# Recognizing a Helix, a Loop and a Strand on a Dabb Family Protein

A surface that mixes opposite charges, nonpolar side chains and exposed backbone asks several kinds of chemistry of one binder. The site considered here, on a Dabb family protein from an unclassified Oceanispirochaeta, presents all of these as a helix runs through a short loop into a strand. The binder is a nanobody. Every structure and binding effect described here is computed, not measured.

Target sequence: MVRHIVLFSFNYPLDSNEVQELNSNFDKLPSLIPEVVKYAAGSNMSPENLEKGYQMCYVLDFKDAKDRDTYLVHPHHKAFVESAKPVLKDVLVFDFVPGEV

Starting nanobody: EVQLVESGGGLVQPGGSLRLSCAASGSVSRIRFQAWYRQAPGKGRELVAGIWSNGSLEYADSVKGRFTISRDNAKNTLYLQMNSLRPEDTAVYYCAFLIRENDNNESYKYWGQGTLVTVSS

This is the structural model for those sequences.
């Protein structure tokens, strides 16, 4: 299993129409792209003030790295990336295999 | 937990029709998406048709006008009516439900075992 973690920082307020539309479009990807096994998303609720400006987190699980690669080049993913570009200030991505150090 | 069982696949001539059924059992609530996917030999799995939680429909361009997705909520059953079948529609067809879990707001995709559709003379 590969876990794909995405953190977004936005050029707009979290409650803006621009961010709400981006979140709505992201939420469709698990349905449109068969390789997504599990999906979770949420805004920061940590009290430590260590989020470094990142406001939303998305977690996607894939069977393996091949399926993660298929997701990354999928036409629906590419369309999402193009629509998200003007809204995004910064992106952090971290992929790992759970249980491997 | 959700269990999905597909039926209705088979051998059909080009131009023919088939109706696929997907019976869902178990705790079927908080459905985000119900859909048919297919996988042809040597190809990746692709979305064919789906129903969003708000009732909106999704179709792959290759099947628009030929395939119709529908559901019977009373029977927890998803259907795919396939008309004007072509050899390129030959694939294993899979039913899948994307379901939101209550306690941690995570979504999981549940799959059926698949049903084979062969379009050949």

Numbering runs sequentially along each chain and follows no antibody scheme. Residues belong to the binder unless marked as the target's.

In the starting model, F33 of CDR1, W52 and E58 of CDR2, and framework L47 meet the target helix around K28, S31 and L32. Framework Y37, R45 and W111 surround target P34 in the loop, while CDR3 residues 106 to 109 follow the target strand from V37 to Y39. Each candidate is made from the current lead, the best design so far, and compared with it.

## CDR3 along the strand

With F33Y/S107T/Y108W, the binder likely ranks far below the starting design. Originally F33 rests against target S31, S107 pairs its backbone with target Y39, and Y108 lies against target K38. All three side chains grow, which might crowd the interface, but the candidate cannot be placed reliably enough to tell.

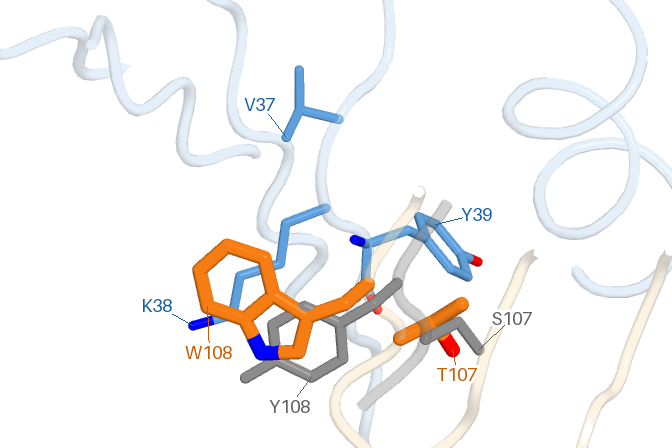
S107T/Y108W beside target V37, K38 and Y39, with old side chains gray, new ones orange and target residues blue. Each close-up shows one of several predicted models, with close polar atoms joined by dashes; some don't hold up in repeat predictions, and the text doesn't count them.

The F33L/S107R/Y108K change is predicted to hurt binding severely. It removes two aromatic rings and adds positive charge to the segment that runs past target K38. Repulsion is plausible, although there is again no dependable model of the complex.

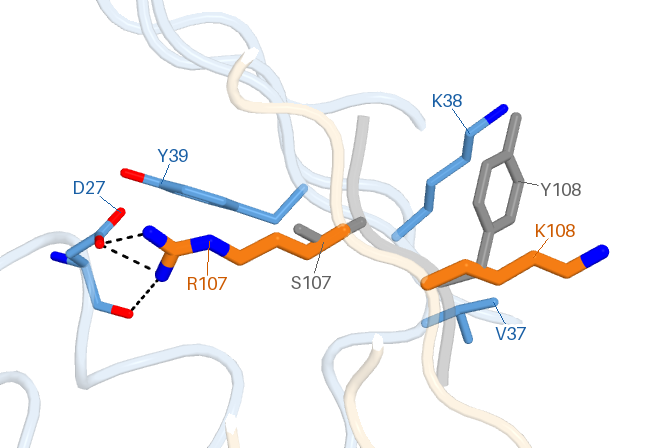
S107R/Y108K near target D27, V37, K38 and Y39.

Set against the current lead, R32F/Y108E is far inferior in predicted binding. Position 32 only grazes the target with either side chain. E108 keeps the contact with target K38 and L98 settles against target S31, but E106 loses its packing and salt bridge with target K38. That lost ion pair may contribute to the decline.

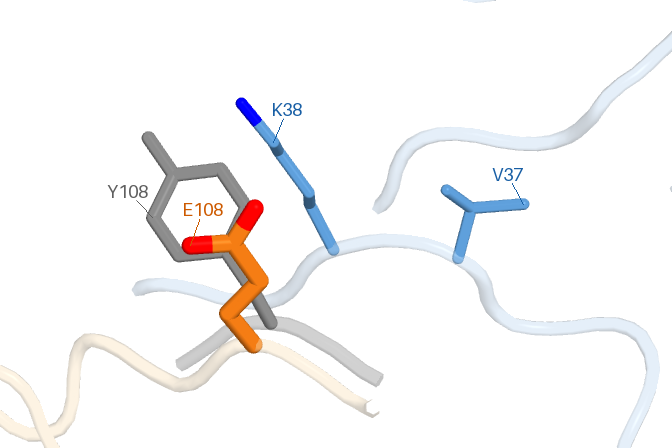
Y108E beside target V37 and K38.

F33Y/S107R likely gives a much looser binder. Y33 still meets target S31, while R107 forms a salt bridge with target D27, as R32 now does. However, the binder shifts: position 107 pairs its backbone with target A41 instead of Y39, E106 leaves target K38, and K109 loses its hydrogen bond to target I33. New ion pairs apparently need not repay a disturbed strand alignment.

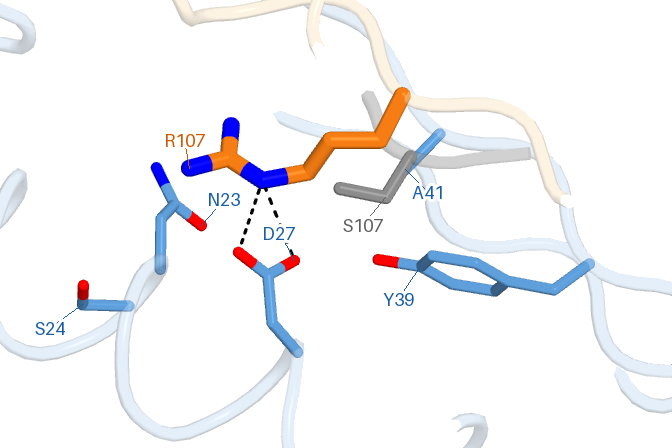
S107R with target D27, Y39 and A41, the old binder superimposed on the new pose.

With R32K/Y108F/K109G, the binder is expected to fall far below the current lead. K109 ordinarily hydrogen-bonds to the backbone of target P30, I33, P34 and V36, and pairs its own backbone with target V37. A lysine ammonium group suits the carbonyls exposed where a helix ends, and glycine offers no equivalent. This is a likely cost, though three substitutions and an uncertain placement leave the cause open.

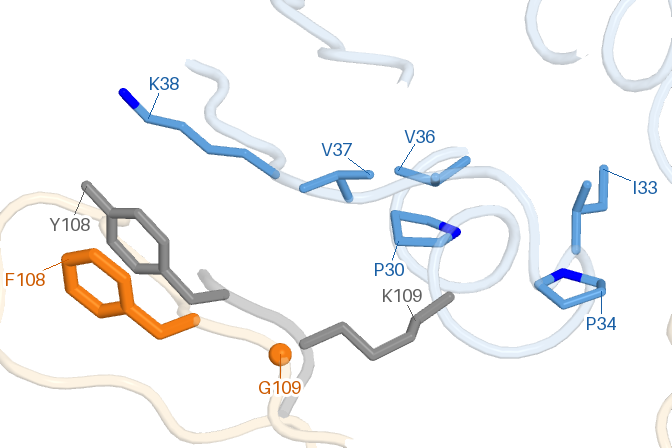
K109G/Y108F laid onto the earlier pose, near target P30, I33, P34, V36 and K38.

## The face of the helix

The R32G/F33S/W52T change sharply weakens predicted binding. W52 spans target K28, S31 and L32, whereas threonine reaches only K28. S33 scarcely meets target S31, G32 has no stable partner, and R45 leaves target P34. A new hydrogen bond from N54 to target S24 seems poor compensation for the broad aromatic surfaces removed.

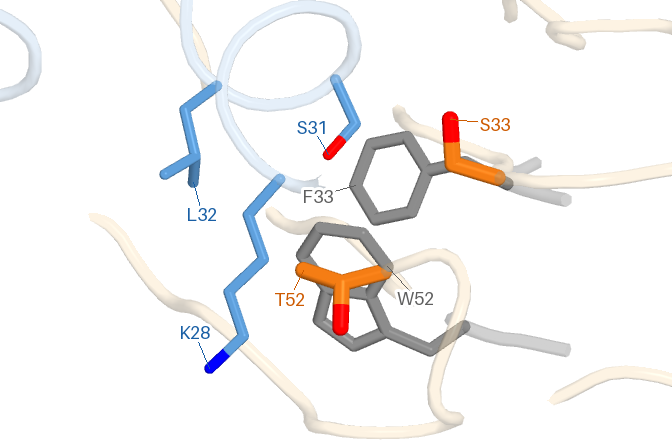
W52T/F33S facing target K28, S31 and L32.

Compared with the current lead, W52F/L98R/Y108E shows superior predicted binding. L98 only brushes the helix, but arginine forms a salt bridge with target D27, hydrogen-bonds to that residue's backbone and to target S31, and lies against target D27 and P30. R32 also pairs with target D27, and N105 gains a backbone bond to target A41.

Meanwhile, F52 gives up target L32, E108 only skims the strand, and K109 exchanges some loop hydrogen bonds for packing. Arginine's reach and charge offer the most plausible explanation, though its effect is not isolated. All three substitutions are carried forward.

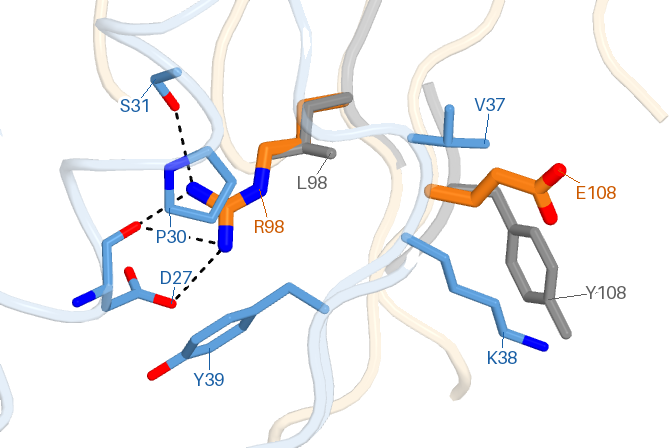
L98R/Y108E with target D27, P30, S31 and K38.

## The middle of CDR3

R100H/N105D/S107H is expected to bind much more loosely than the new lead. H100 loses the salt bridge that R100 makes with target D27, and D105 loses the backbone bond to target A41. H107 stays paired with target Y39 and adds packing there, so the damage may lie in those losses or in the thinner packing at R98, E106 and K109.

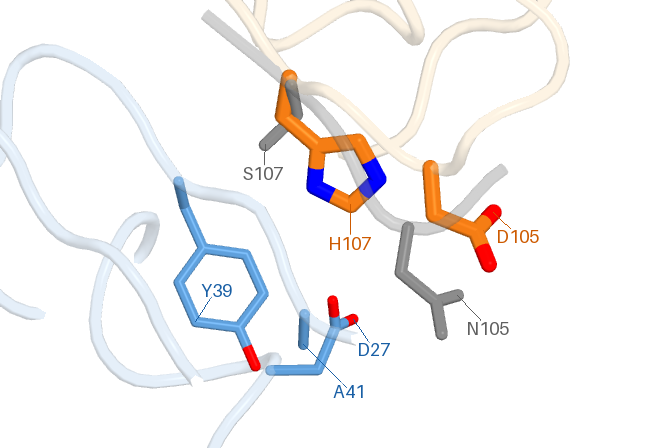
S107H/N105D near target D27, Y39 and A41.

With D103E/N104E/S107D, the binder likely ranks above the current lead, and all three substitutions are kept. Positions 103 and 104 make no lasting contact before or after. D107 retains the backbone bond to target Y39 and adds packing, while K109 regains hydrogen bonds to target I33 and P34. Yet D107 sits near the like charge of target D27, and N105 loses its bond to target A41, so the contacts explain the gain only in part.

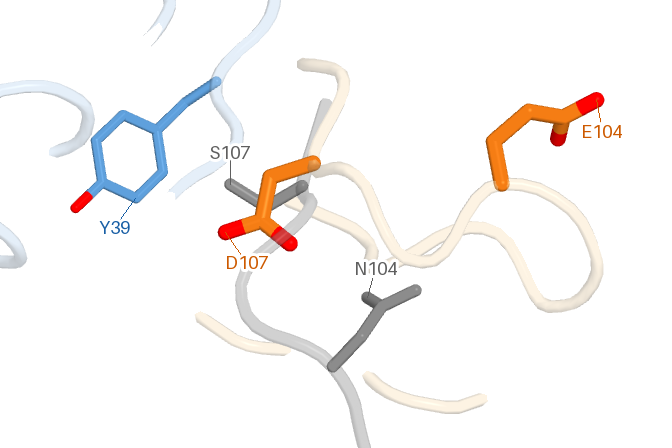
S107D/N104E with target Y39.

The F33N/E58L/D107P change is computed to harm binding greatly, and no trustworthy arrangement emerges. In the lead, F33 and E58 touch target S31 and L32, and D107 pairs with target Y39. Proline lacks an amide hydrogen and restricts the backbone, so it may disrupt strand pairing, although the other substitutions could also matter.

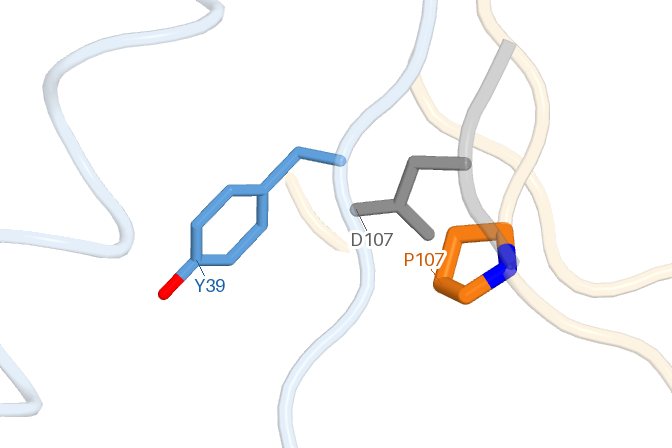
D107P beside target Y39.

## Between helix and strand

Against the current lead, R32Q/F52Y/R98W is markedly inferior in modelled binding. W98 spreads across target P30 and V36 through Y39, hydrogen-bonding to the P30 backbone, while Y52 touches target K28 but not S31. The salt bridges from positions 32 and 98 to target D27 disappear. Broad packing seems an inadequate replacement for charge complementarity here.

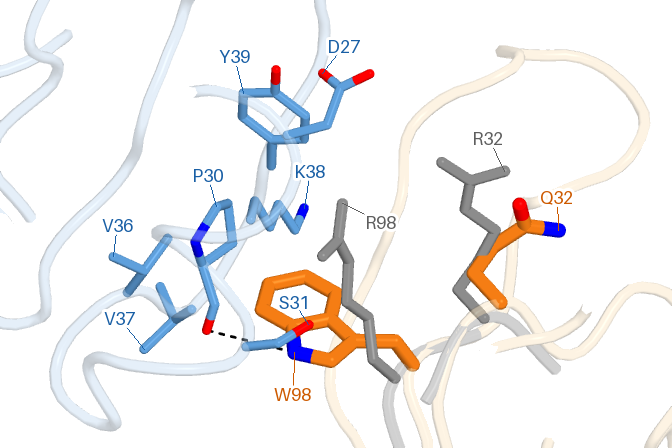
R98W/R32Q among target D27, P30, S31 and V36 through Y39.

F52D/K109W likely loosens binding greatly. D52 abandons the ring's contacts with target K28 and S31. W109 lies against target P30 and the strand, but lysine's network of hydrogen bonds to the target backbone is gone. Either loss could outweigh the salt bridge gained between E108 and target K38.

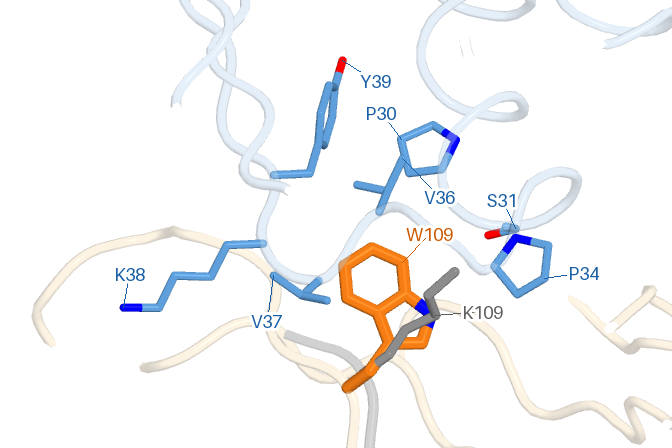
K109W near target P30, P34 and V36 through Y39.

With R32N/F52H/E106K, the binder is predicted to rank far beneath the current lead. N32 loses the salt bridge to target D27, H52 retains only a glancing contact with target K28, and D107 no longer rests on target Y39. K106 still touches target A40 but brings positive charge close to target R3, possibly adding repulsion to a weakened hold on the helix.

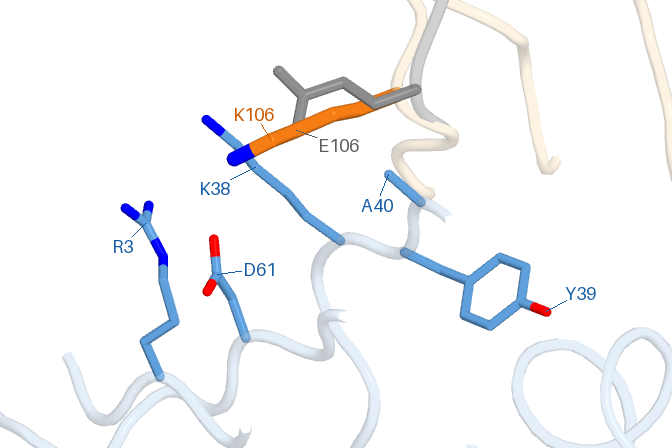
E106K with target R3, K38, A40 and D61.

## Opposite target Y39

The E58F/D107V change is expected to hurt binding badly. F58 keeps the contact with target L32. V107 preserves backbone pairing with target Y39 and removes the like charge near target D27, but loses its packing. R98 also loses its salt bridge, and K109 its hydrogen bond to target P34. These indirect losses may count for more than the relieved repulsion or a new ion pair between E108 and target K38.

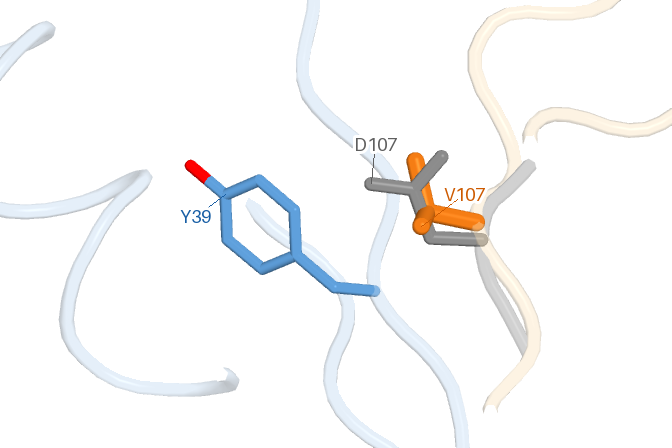
D107V beside target Y39.

Set beside the current lead, E106H/D107Y/E108P has far inferior computed binding. The original residues meet target A40, Y39 and K38 respectively. Afterward H106 hardly reaches the strand, Y107 and P108 have no persistent contacts, and K109 loses its backbone pairing with target V37. The segment appears to peel away, perhaps partly because proline constrains its shape.

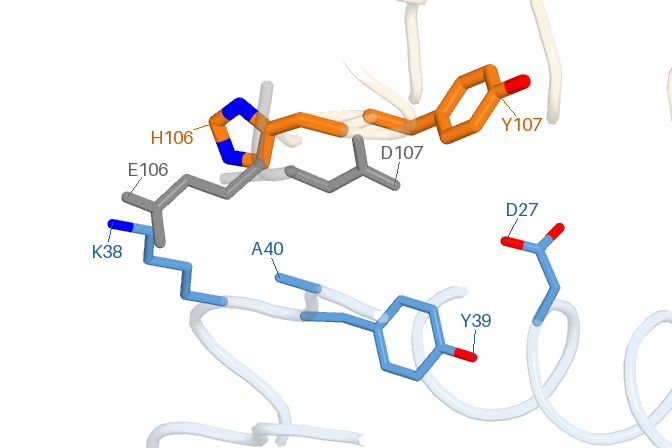
D107Y/E106H near target D27, K38, Y39 and A40.

R98I/D107Y is likely a far looser binder than the current lead. Here Y107 keeps the backbone bond to target Y39 and contacts target P30 and Y39, but K109 again loses its pairing with target V37. I98 leans on target S31 and cannot supply arginine's salt bridge or side-chain hydrogen bonds. The result fits a preference for polar contacts at 98, without excluding a cost from tyrosine.

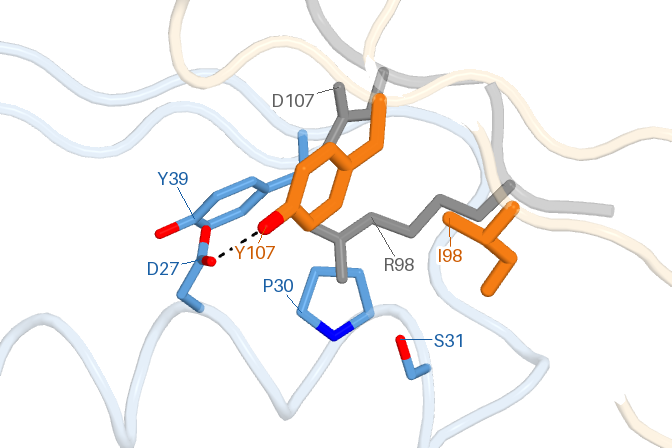
D107Y/R98I with target D27, P30, S31 and Y39.

## CDR2 on the helix, CDR3 on the strand

The F52Y/E106V change helps predicted binding, and both substitutions enter the lead. Y52 preserves the ring's contacts with target K28 and S31. Position 106 moves from target A40 to K38, and K109 gains packing against target P34. Valine favors extended backbones and may suit the hydrocarbon stem of the target lysine, but neither substitution can be credited alone.

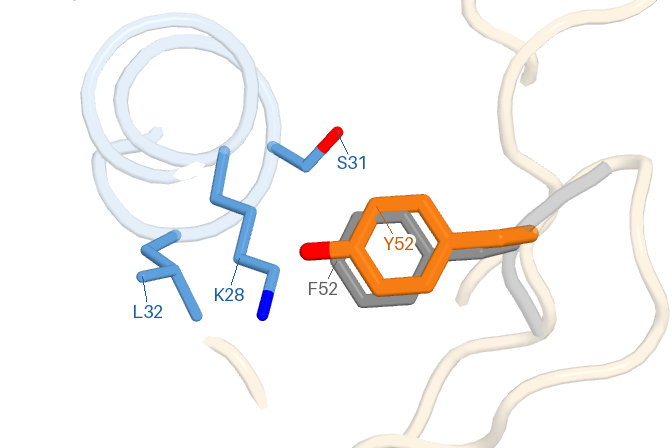
F52Y facing target K28, S31 and L32.

Compared with this lead, E58Y/D107E is greatly inferior in predicted binding. Y58 still meets target L32, and E107 reproduces aspartate's contacts with target Y39 and its proximity to target D27. K109 loses packing against target P34, while R98 gains some against target S31. These modest differences do not explain so large a decline.

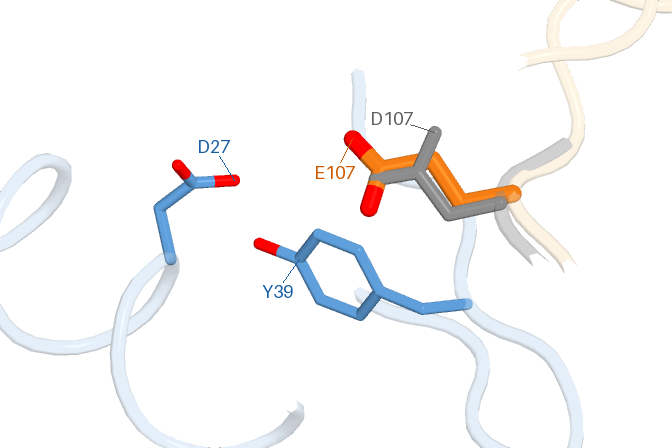
D107E, from E58Y/D107E, with target D27 and Y39.

With F33N/Y52P/D107E, the binder likely ranks far below the current lead. N33 replaces ring packing with a hydrogen bond to target S31, P52 loses hold of the helix, and E58 leaves target L32. E107 stays paired with target Y39, now clear of target D27, and E108 gains a salt bridge to target K38. Lost helix coverage is a plausible cause, although E107 may contribute.

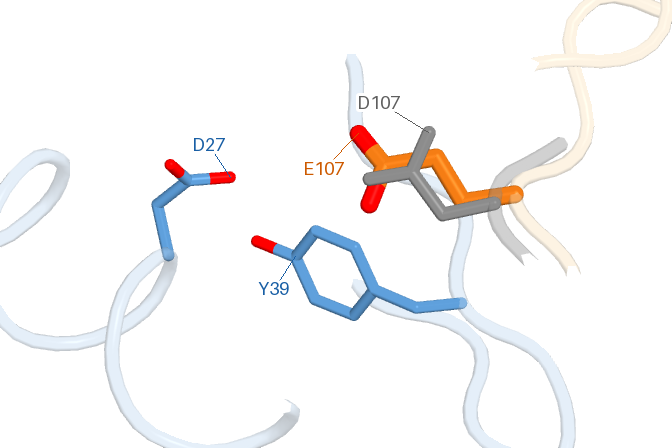
D107E, from F33N/Y52P/D107E, with target D27 and Y39.

## The interface as a whole

The best design overall is the lead produced by F52Y/E106V. It differs from the start by W52Y/L98R/D103E/N104E/E106V/S107D/Y108E, is predicted to bind far better, and has a confidently modelled interface.

Final nanobody: EVQLVESGGGLVQPGGSLRLSCAASGSVSRIRFQAWYRQAPGKGRELVAGIYSNGSLEYADSVKGRFTISRDNAKNTLYLQMNSLRPEDTAVYYCAFRIRENEENVDEKYWGQGTLVTVSS

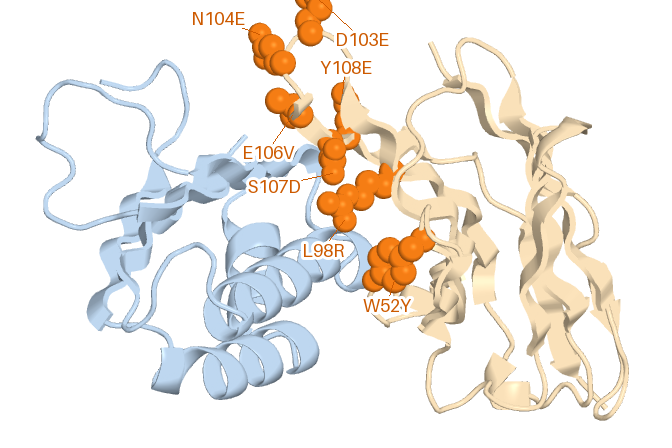
The final complex, with the target pale blue, the binder pale orange and side chains that differ from the start as orange spheres.

On the helix, the predictions favor arginines at 32 and 98 to complement target D27, with R98 also hydrogen-bonding to target S31. They favor aromatic cover from F33 and from tyrosine or phenylalanine at 52, with L47 and E58 retained beside target L32. At the loop they favor K109 against the exposed backbone. Y37, R45 and W111 surround target P34, though no candidate tests them.

Along the strand, the favored design pairs the backbones of 107 and 109 with target Y39 and V37. It places a compact aspartate at 107, despite the nearby like charge, and sets V106 and E108 against target K38.

Because substitutions always arrive in groups, preferences at single positions remain inferences. With that limit, the predictions argue against proline in the pairing segment, large side chains at 107, small or strongly polar replacements for the rings at 33 and 52, hydrophobic replacements for E58, and giving up the polar contacts of R98 or K109 for extra packing.